# Side-chain replacements in a minibinder against a lysine-specific demethylase-like protein

A phenylalanine, set among leucines and valines on a largely helical surface, marks the site studied here on a lysine-specific demethylase-like domain-containing protein from Sauria.

Target sequence: MMNALKMRAESYNEWASNVNEALEAKVNNKRSLINFKALIEESEMKKFPDNDLLRHLRLVTQDADKCASVAQQLLNGKRQTRYRSGGGKCPNQLTVNELRLFVRQLYALPCVLSQTPLLKVTGKEHKCLP

Starting minibinder, 79 residues: SNRKREIREIIIELFKINPEIAIDFLALLDEDDLEDDSAFEFSKYISEEQLDRALEKYGDNPRMRKLLELMKEAKKERQ

All structures described are models, and every effect on binding is a computed estimate that no experiment has checked.

In the starting complex, the binder's first helix lies along the target from V96 to Y107, a stretch that includes this phenylalanine, F102. Its second helix reaches target L74, L75 and L94. Each round alters the best design so far and is judged against it.

## Round 1: L14→A

L14→A, in the binder's first helix, is predicted to be harmful. Leucine rests against target F102 and V103, whereas the alanine variant has no reliable bound position. A methyl group is probably too short to cover this hydrophobic patch.

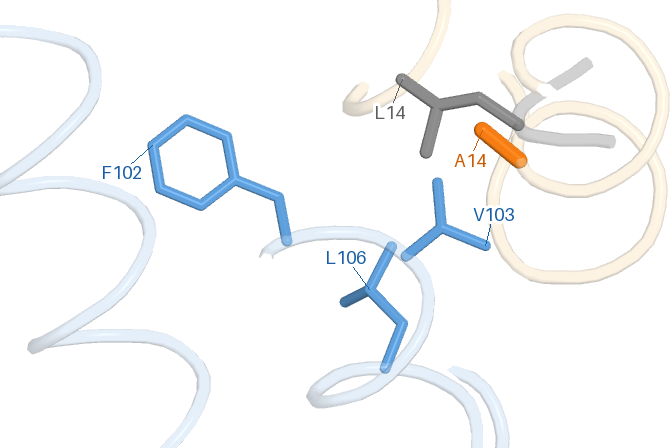
L14→A, with the old side chain in gray, the new one in orange, and target F102, V103 and L106 in blue. Here and below, any dashes link polar atoms that lie close in one sampled model; the text goes by what most predictions agree on, which may be fewer bonds.

## Round 2: I17→D

At the end of the same helix, I17→D is computed to be unfavorable. Isoleucine meets target L106 and Y107; with aspartate, the binder's placement becomes uncertain. Burying a carboxylate against these side chains would likely cost hydration with little in return.

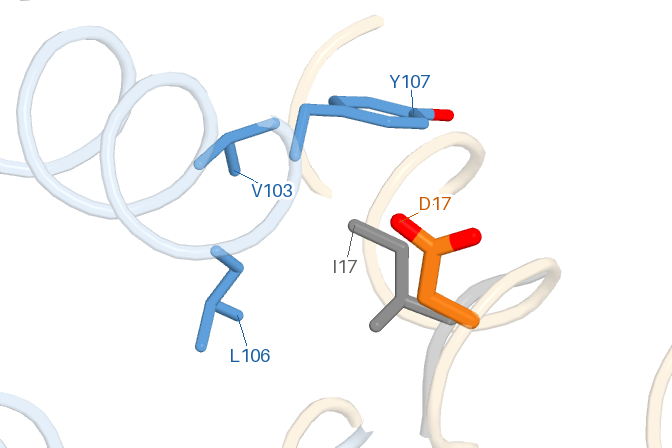
I17→D beside target V103, L106 and Y107.

## Round 3: R3→H

The replacement R3→H, early in helix 1, is predicted to be harmful. Arginine only grazes target Q93 through V96, yet the histidine variant cannot be placed with confidence. Such light contacts do not explain the loss.

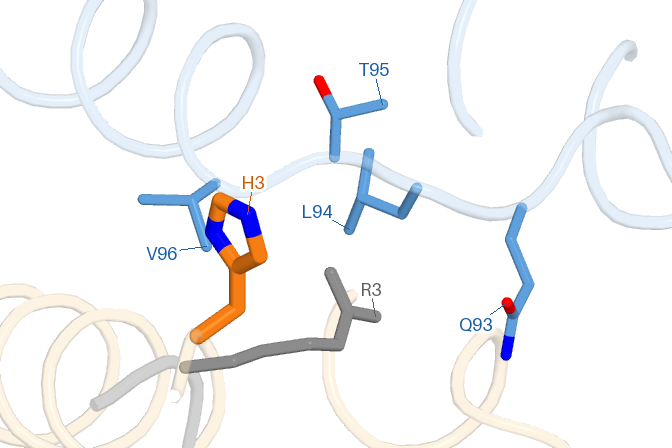
R3→H near target Q93, L94, T95 and V96.

## Round 4: R3→E and E20→R

Two charge reversals, R3→E in helix 1 and E20→R in helix 2, are together computed to be unfavorable. Originally R3 skims the target around T95 and E20 touches target Q115; afterward, no dependable arrangement emerges. Either reversal could be responsible.

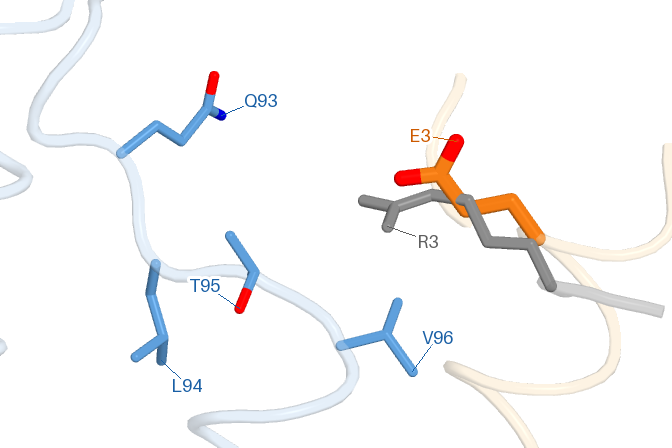
R3→E alongside target Q93 through V96.

## Round 5: L28→F and L29→I

Pairing L28→F with L29→I, where helix 2 runs into a loop, is predicted to be harmful. L28 lies against target L75, R79 and L94, and the backbones of both binder leucines hydrogen-bond to target R82. The variant's docking is uncertain. Either a rigid ring or branching near the backbone might disturb this corner.

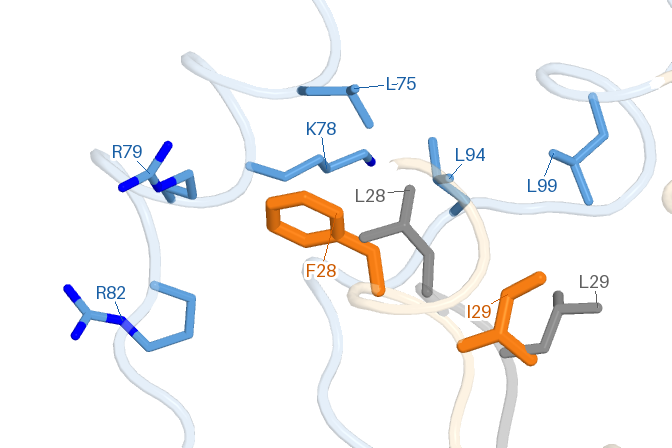
L28→F and L29→I with target L75, R79, R82 and L94.

## Round 6: K57→E

In helix 4, K57→E is computed to be unfavorable. Lysine donates a hydrogen bond to the backbone of target L119. Glutamate cannot serve as that donor, which may be why the variant lacks a well-defined bound position.

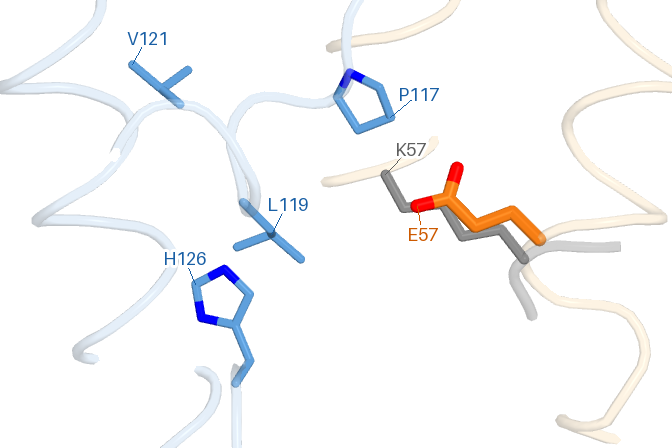
K57→E near target P117, L119, V121 and H126.

## Round 7: E13→Y

E13→Y, in helix 1, is predicted to be harmful. Glutamate brushes target V103 and Y107. Although a ring could in principle lie against these residues, the tyrosine variant yields no trustworthy complex, and the contacts leave the cause open.

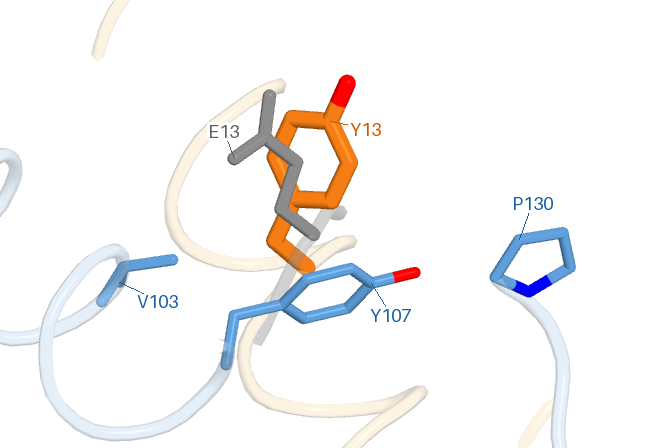
E13→Y with target V103, Y107 and P130.

## Round 8: I10→L and L14→R

The helix 1 combination of I10→L and L14→R is computed to be unfavorable. I10 contacts target L99 and R100, and L14 covers target F102 and V103; the variant has no clear placement. A charge on the hydrophobic patch is the likelier problem, though the altered branching at position 10 may contribute.

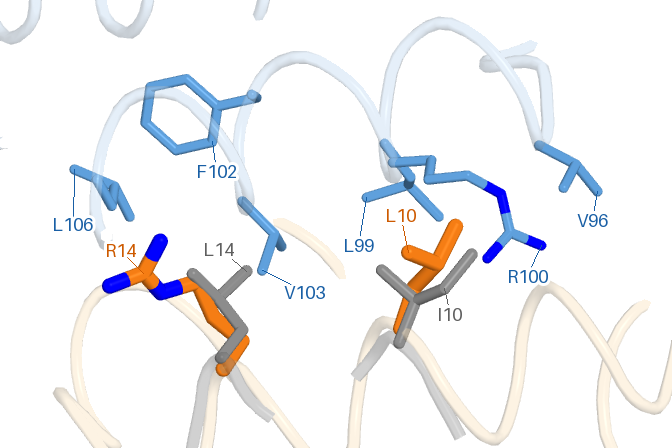
I10→L and L14→R facing target L99, R100, F102 and V103.

## Round 9: E13→A

Shortening the helix 1 glutamate through E13→A is predicted to be harmful. Its marginal contact with target V103 and Y107 gives way to an uncertain complex. Since both a large and a small neutral residue fare worse, glutamate's charge may matter. The starting sequence remains the best design so far.

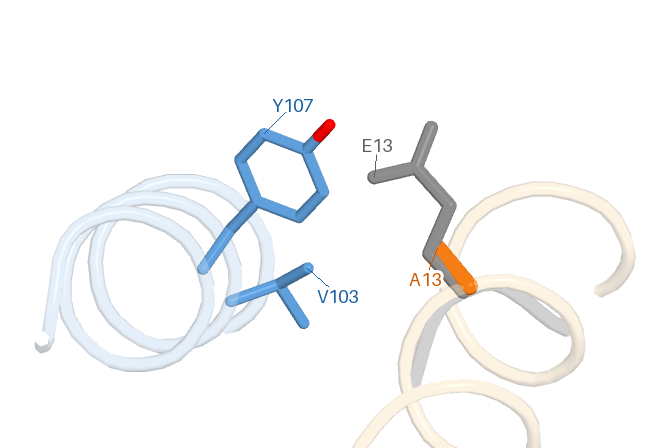
E13→A beside target V103 and Y107.

## Round 10: F42→I

F42→I, in helix 3, is predicted to be helpful and is carried forward. Neither side chain has a lasting contact with the target, and binder I11 even loses its contact with target L99. The interface therefore does not explain the gain, which might arise from packing within the binder.

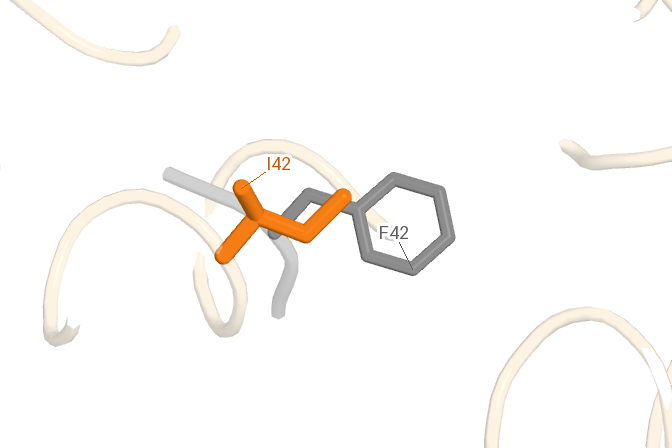
F42→I in the binder, with no target residue near enough to be drawn.

## Round 11: F25→T

Within helix 2, F25→T is computed to be strongly unfavorable. The phenylalanine sits in a cluster formed by target L74, L75, L94, L99 and F102, while the threonine variant finds no convincing position. A small, partly polar side chain presumably leaves this hydrophobic space unfilled.

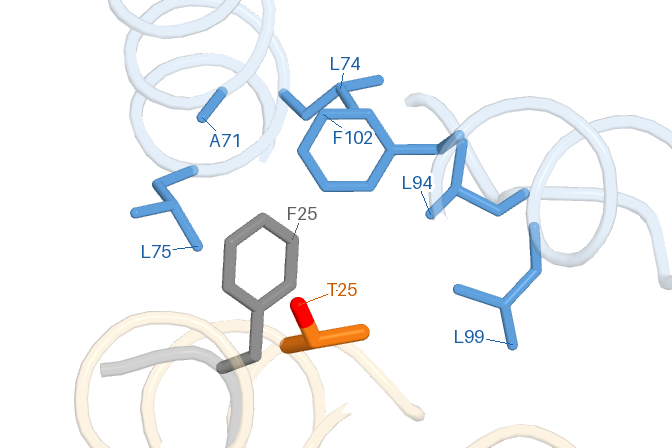
F25→T among target A71, L74, L75, L94, L99 and F102.

## Round 12: L28→W and D33→Y

Together, L28→W in helix 2 and D33→Y in the following loop are predicted to be very harmful. In the best design so far, L28 touches target L75 and D33 touches target L129. With both aromatics present, the docking is unreliable. Excess bulk is plausible, but cannot be pinned on either position.

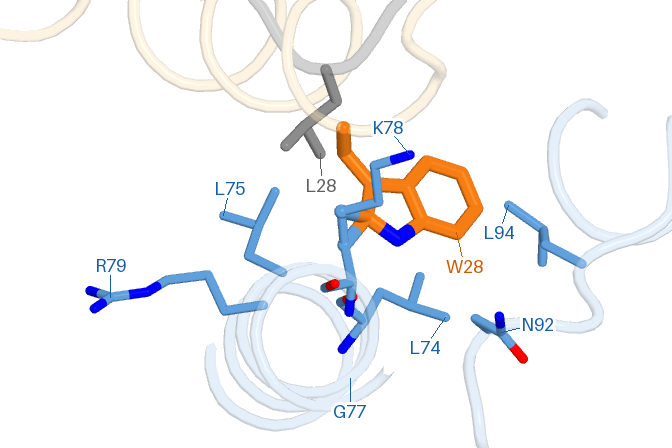
L28→W near target L75, K78, R79, N92 and L94.

## Round 13: I10→W

I10→W, in the middle of helix 1, is computed to be highly unfavorable. Isoleucine fits against target L99 and R100, whereas the tryptophan variant has no secure placement. The indole may be too large for the gap between the two helices.

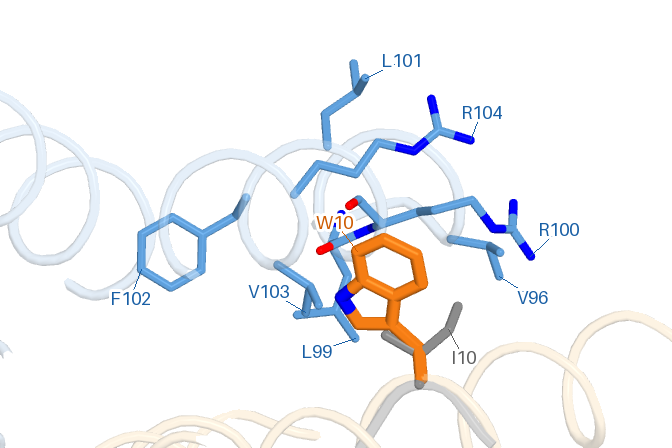
I10→W opposite target V96, L99, R100 and V103.

## Round 14: L14→M

L14→M, in helix 1, is predicted to be helpful. Leucine at this stage touches only target V103, while methionine reaches target F102 as well. Elsewhere, binder I7 gains contact with target L99, binder I10 with target V103, and binder Y58 hydrogen-bonds to target R79.

Unlike alanine or arginine, methionine offers length and flexibility while staying nonpolar, which appears to suit this patch. It joins I42 in the best design so far.

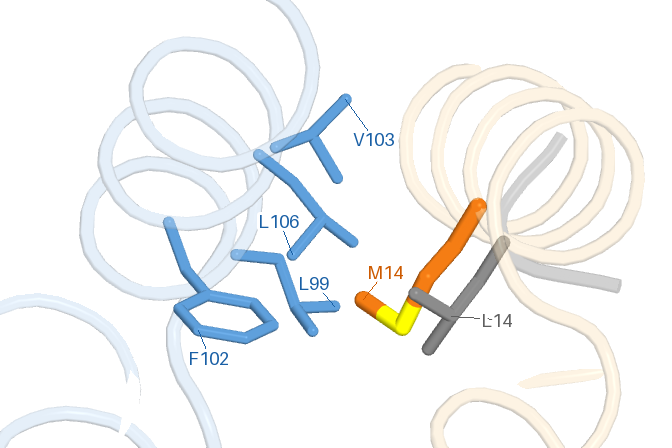
L14→M with target L99, F102, V103 and L106.

## Round 15: D33→R

The loop replacement D33→R is computed to be strongly unfavorable. Aspartate now hydrogen-bonds to target Q93, and arginine leaves the binder's position in doubt. Exchanging a short acceptor for a long, positive donor may remove that bond without supplying another.

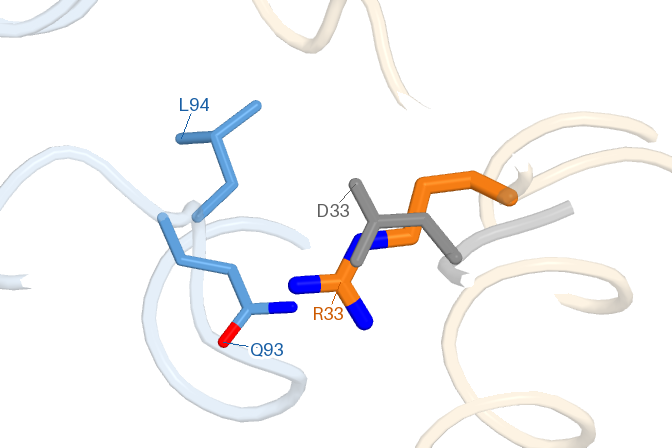
D33→R beside target Q93 and L94.

## Round 16: E20→D and K57→F

Combining E20→D in helix 2 with K57→F in helix 4 is predicted to be very harmful. E20 rests on target Q115, but the shorter aspartate only skims target S114. K57 lies against target K120, but phenylalanine merely brushes that residue and target Q115 and L119.

Helix 1 also suffers: binder E6 loses its salt bridge to target R100, and binder I7 and I10 lose contact with target V96 and V103, respectively. Changes at the edge thus seem able to loosen the center, though neither replacement is tested alone.

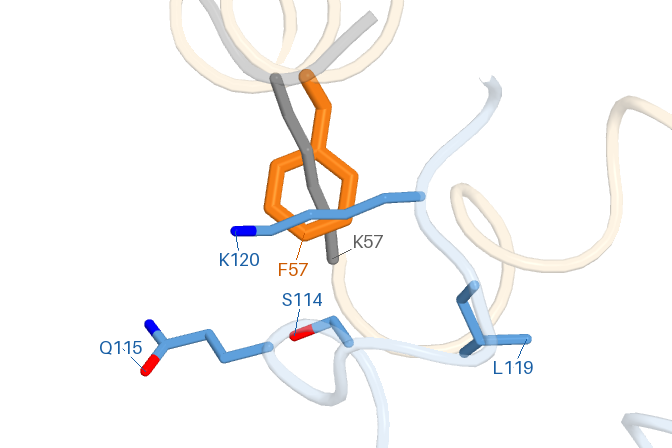
K57→F near target S114, Q115, L119 and K120.

## Round 17: N18→E and L28→Y

N18→E, in the loop after helix 1, and L28→Y, in helix 2, are jointly computed to be highly favorable, and both are kept. Asparagine hydrogen-bonds to the backbone of target L113. Glutamate also bonds there, adds bonds to the backbone and side chain of target S114, and lies against target L106, V112 and L113. Its longer stem probably brings the carboxylate within better reach of this loop's donors.

At position 28, leucine contacts target L75, K78 and R79. Tyrosine instead meets target L75 and L94 and hydrogen-bonds to the backbone of target N92, using a hydroxyl that phenylalanine and tryptophan lack.

The binder also shifts. Its I11 and M14 gain contact with target L99, and its E13 backbone bonds to target Y107, while the links from binder I7 to target L99 and binder Y58 to target R79 disappear. Credit belongs to the pair, since neither replacement is isolated.

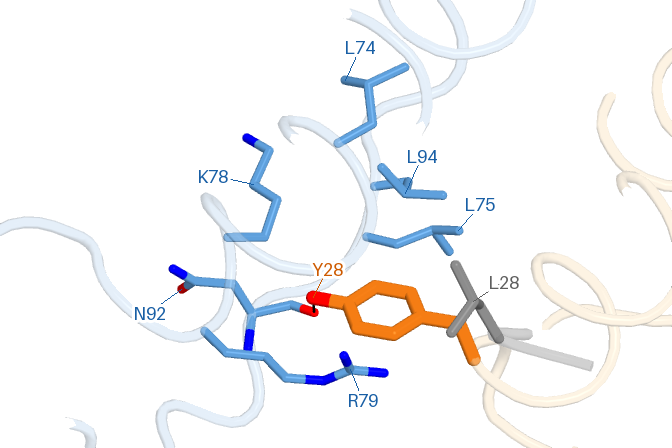
L28→Y with target L75, K78, R79, N92 and L94.

## Round 18: F25→Y

Adding a hydroxyl in helix 2 through F25→Y is predicted to be very harmful. Phenylalanine contacts target A71, L74, L75, L94, L99 and F102. Tyrosine hydrogen-bonds to the backbone of target A71, but no longer packs against that residue or target L75. The new bond apparently cannot repay the cost of fitting a polar group into this cluster.

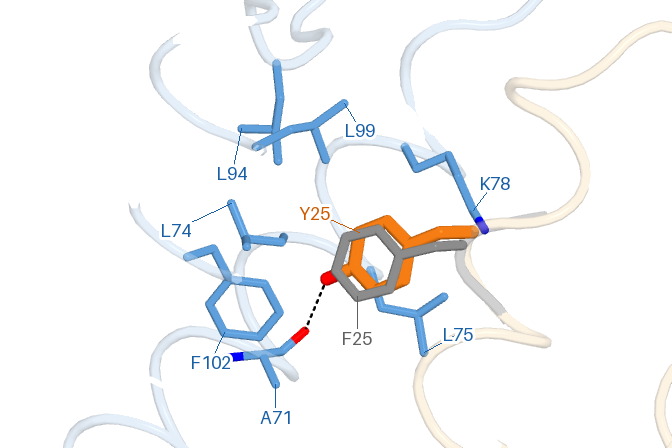
F25→Y among target A71, L74, L75, L94, L99 and F102.

## Round 19: E6→D

E6→D, in helix 1, is predicted to be harmless but brings no clear gain, so glutamate stays. Both side chains touch target V96, while only the longer glutamate forms a salt bridge with target R100. That bridge therefore seems to contribute little.

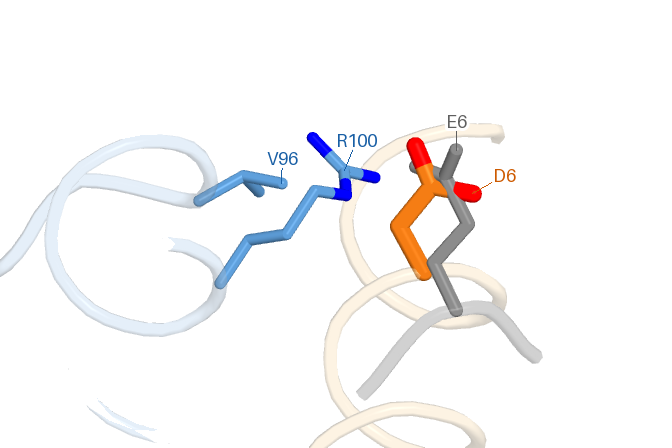
E6→D beside target V96 and R100.

## The resulting design and what the target asks of a binder

The best design overall carries L14→M, N18→E, L28→Y and F42→I. It is computed to be far more favorable than the start, and its interface is modeled with confidence.

Final sequence: SNRKREIREIIIEMFKIEPEIAIDFLAYLDEDDLEDDSAFEISKYISEEQLDRALEKYGDNPRMRKLLELMKEAKKERQ

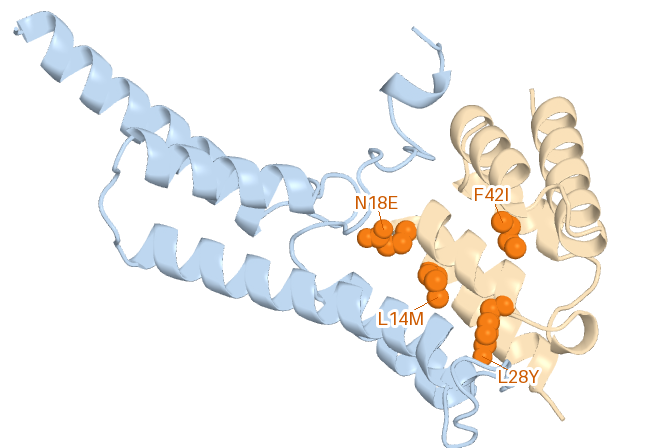
The final complex, with the target in pale blue, the binder in pale orange, and the side chains that differ from the start as orange spheres.

The predictions favor a closely fitted nonpolar center. Binder position 25 is best served by phenylalanine in the leucine-rich cluster beside target F102, and position 14 by flexible methionine across target L99, F102 and V103. Isoleucines at binder positions 10 and 17 extend this strip along the target helix.

At the edges, the predictions favor side chains that combine packing with hydrogen bonds to the target backbone, as binder E18 does at target L113 and S114 and binder Y28 at target N92, with the evidence applying to the two together. They also favor keeping binder R3, E13, D33 and K57, and isoleucine at position 42, away from the interface. Position 6 accepts either acidic residue.

The replacements to avoid, on this computed evidence, are those that shrink the central hydrophobic side chains, introduce charge or a hydroxyl among them, or crowd position 10 with a large ring.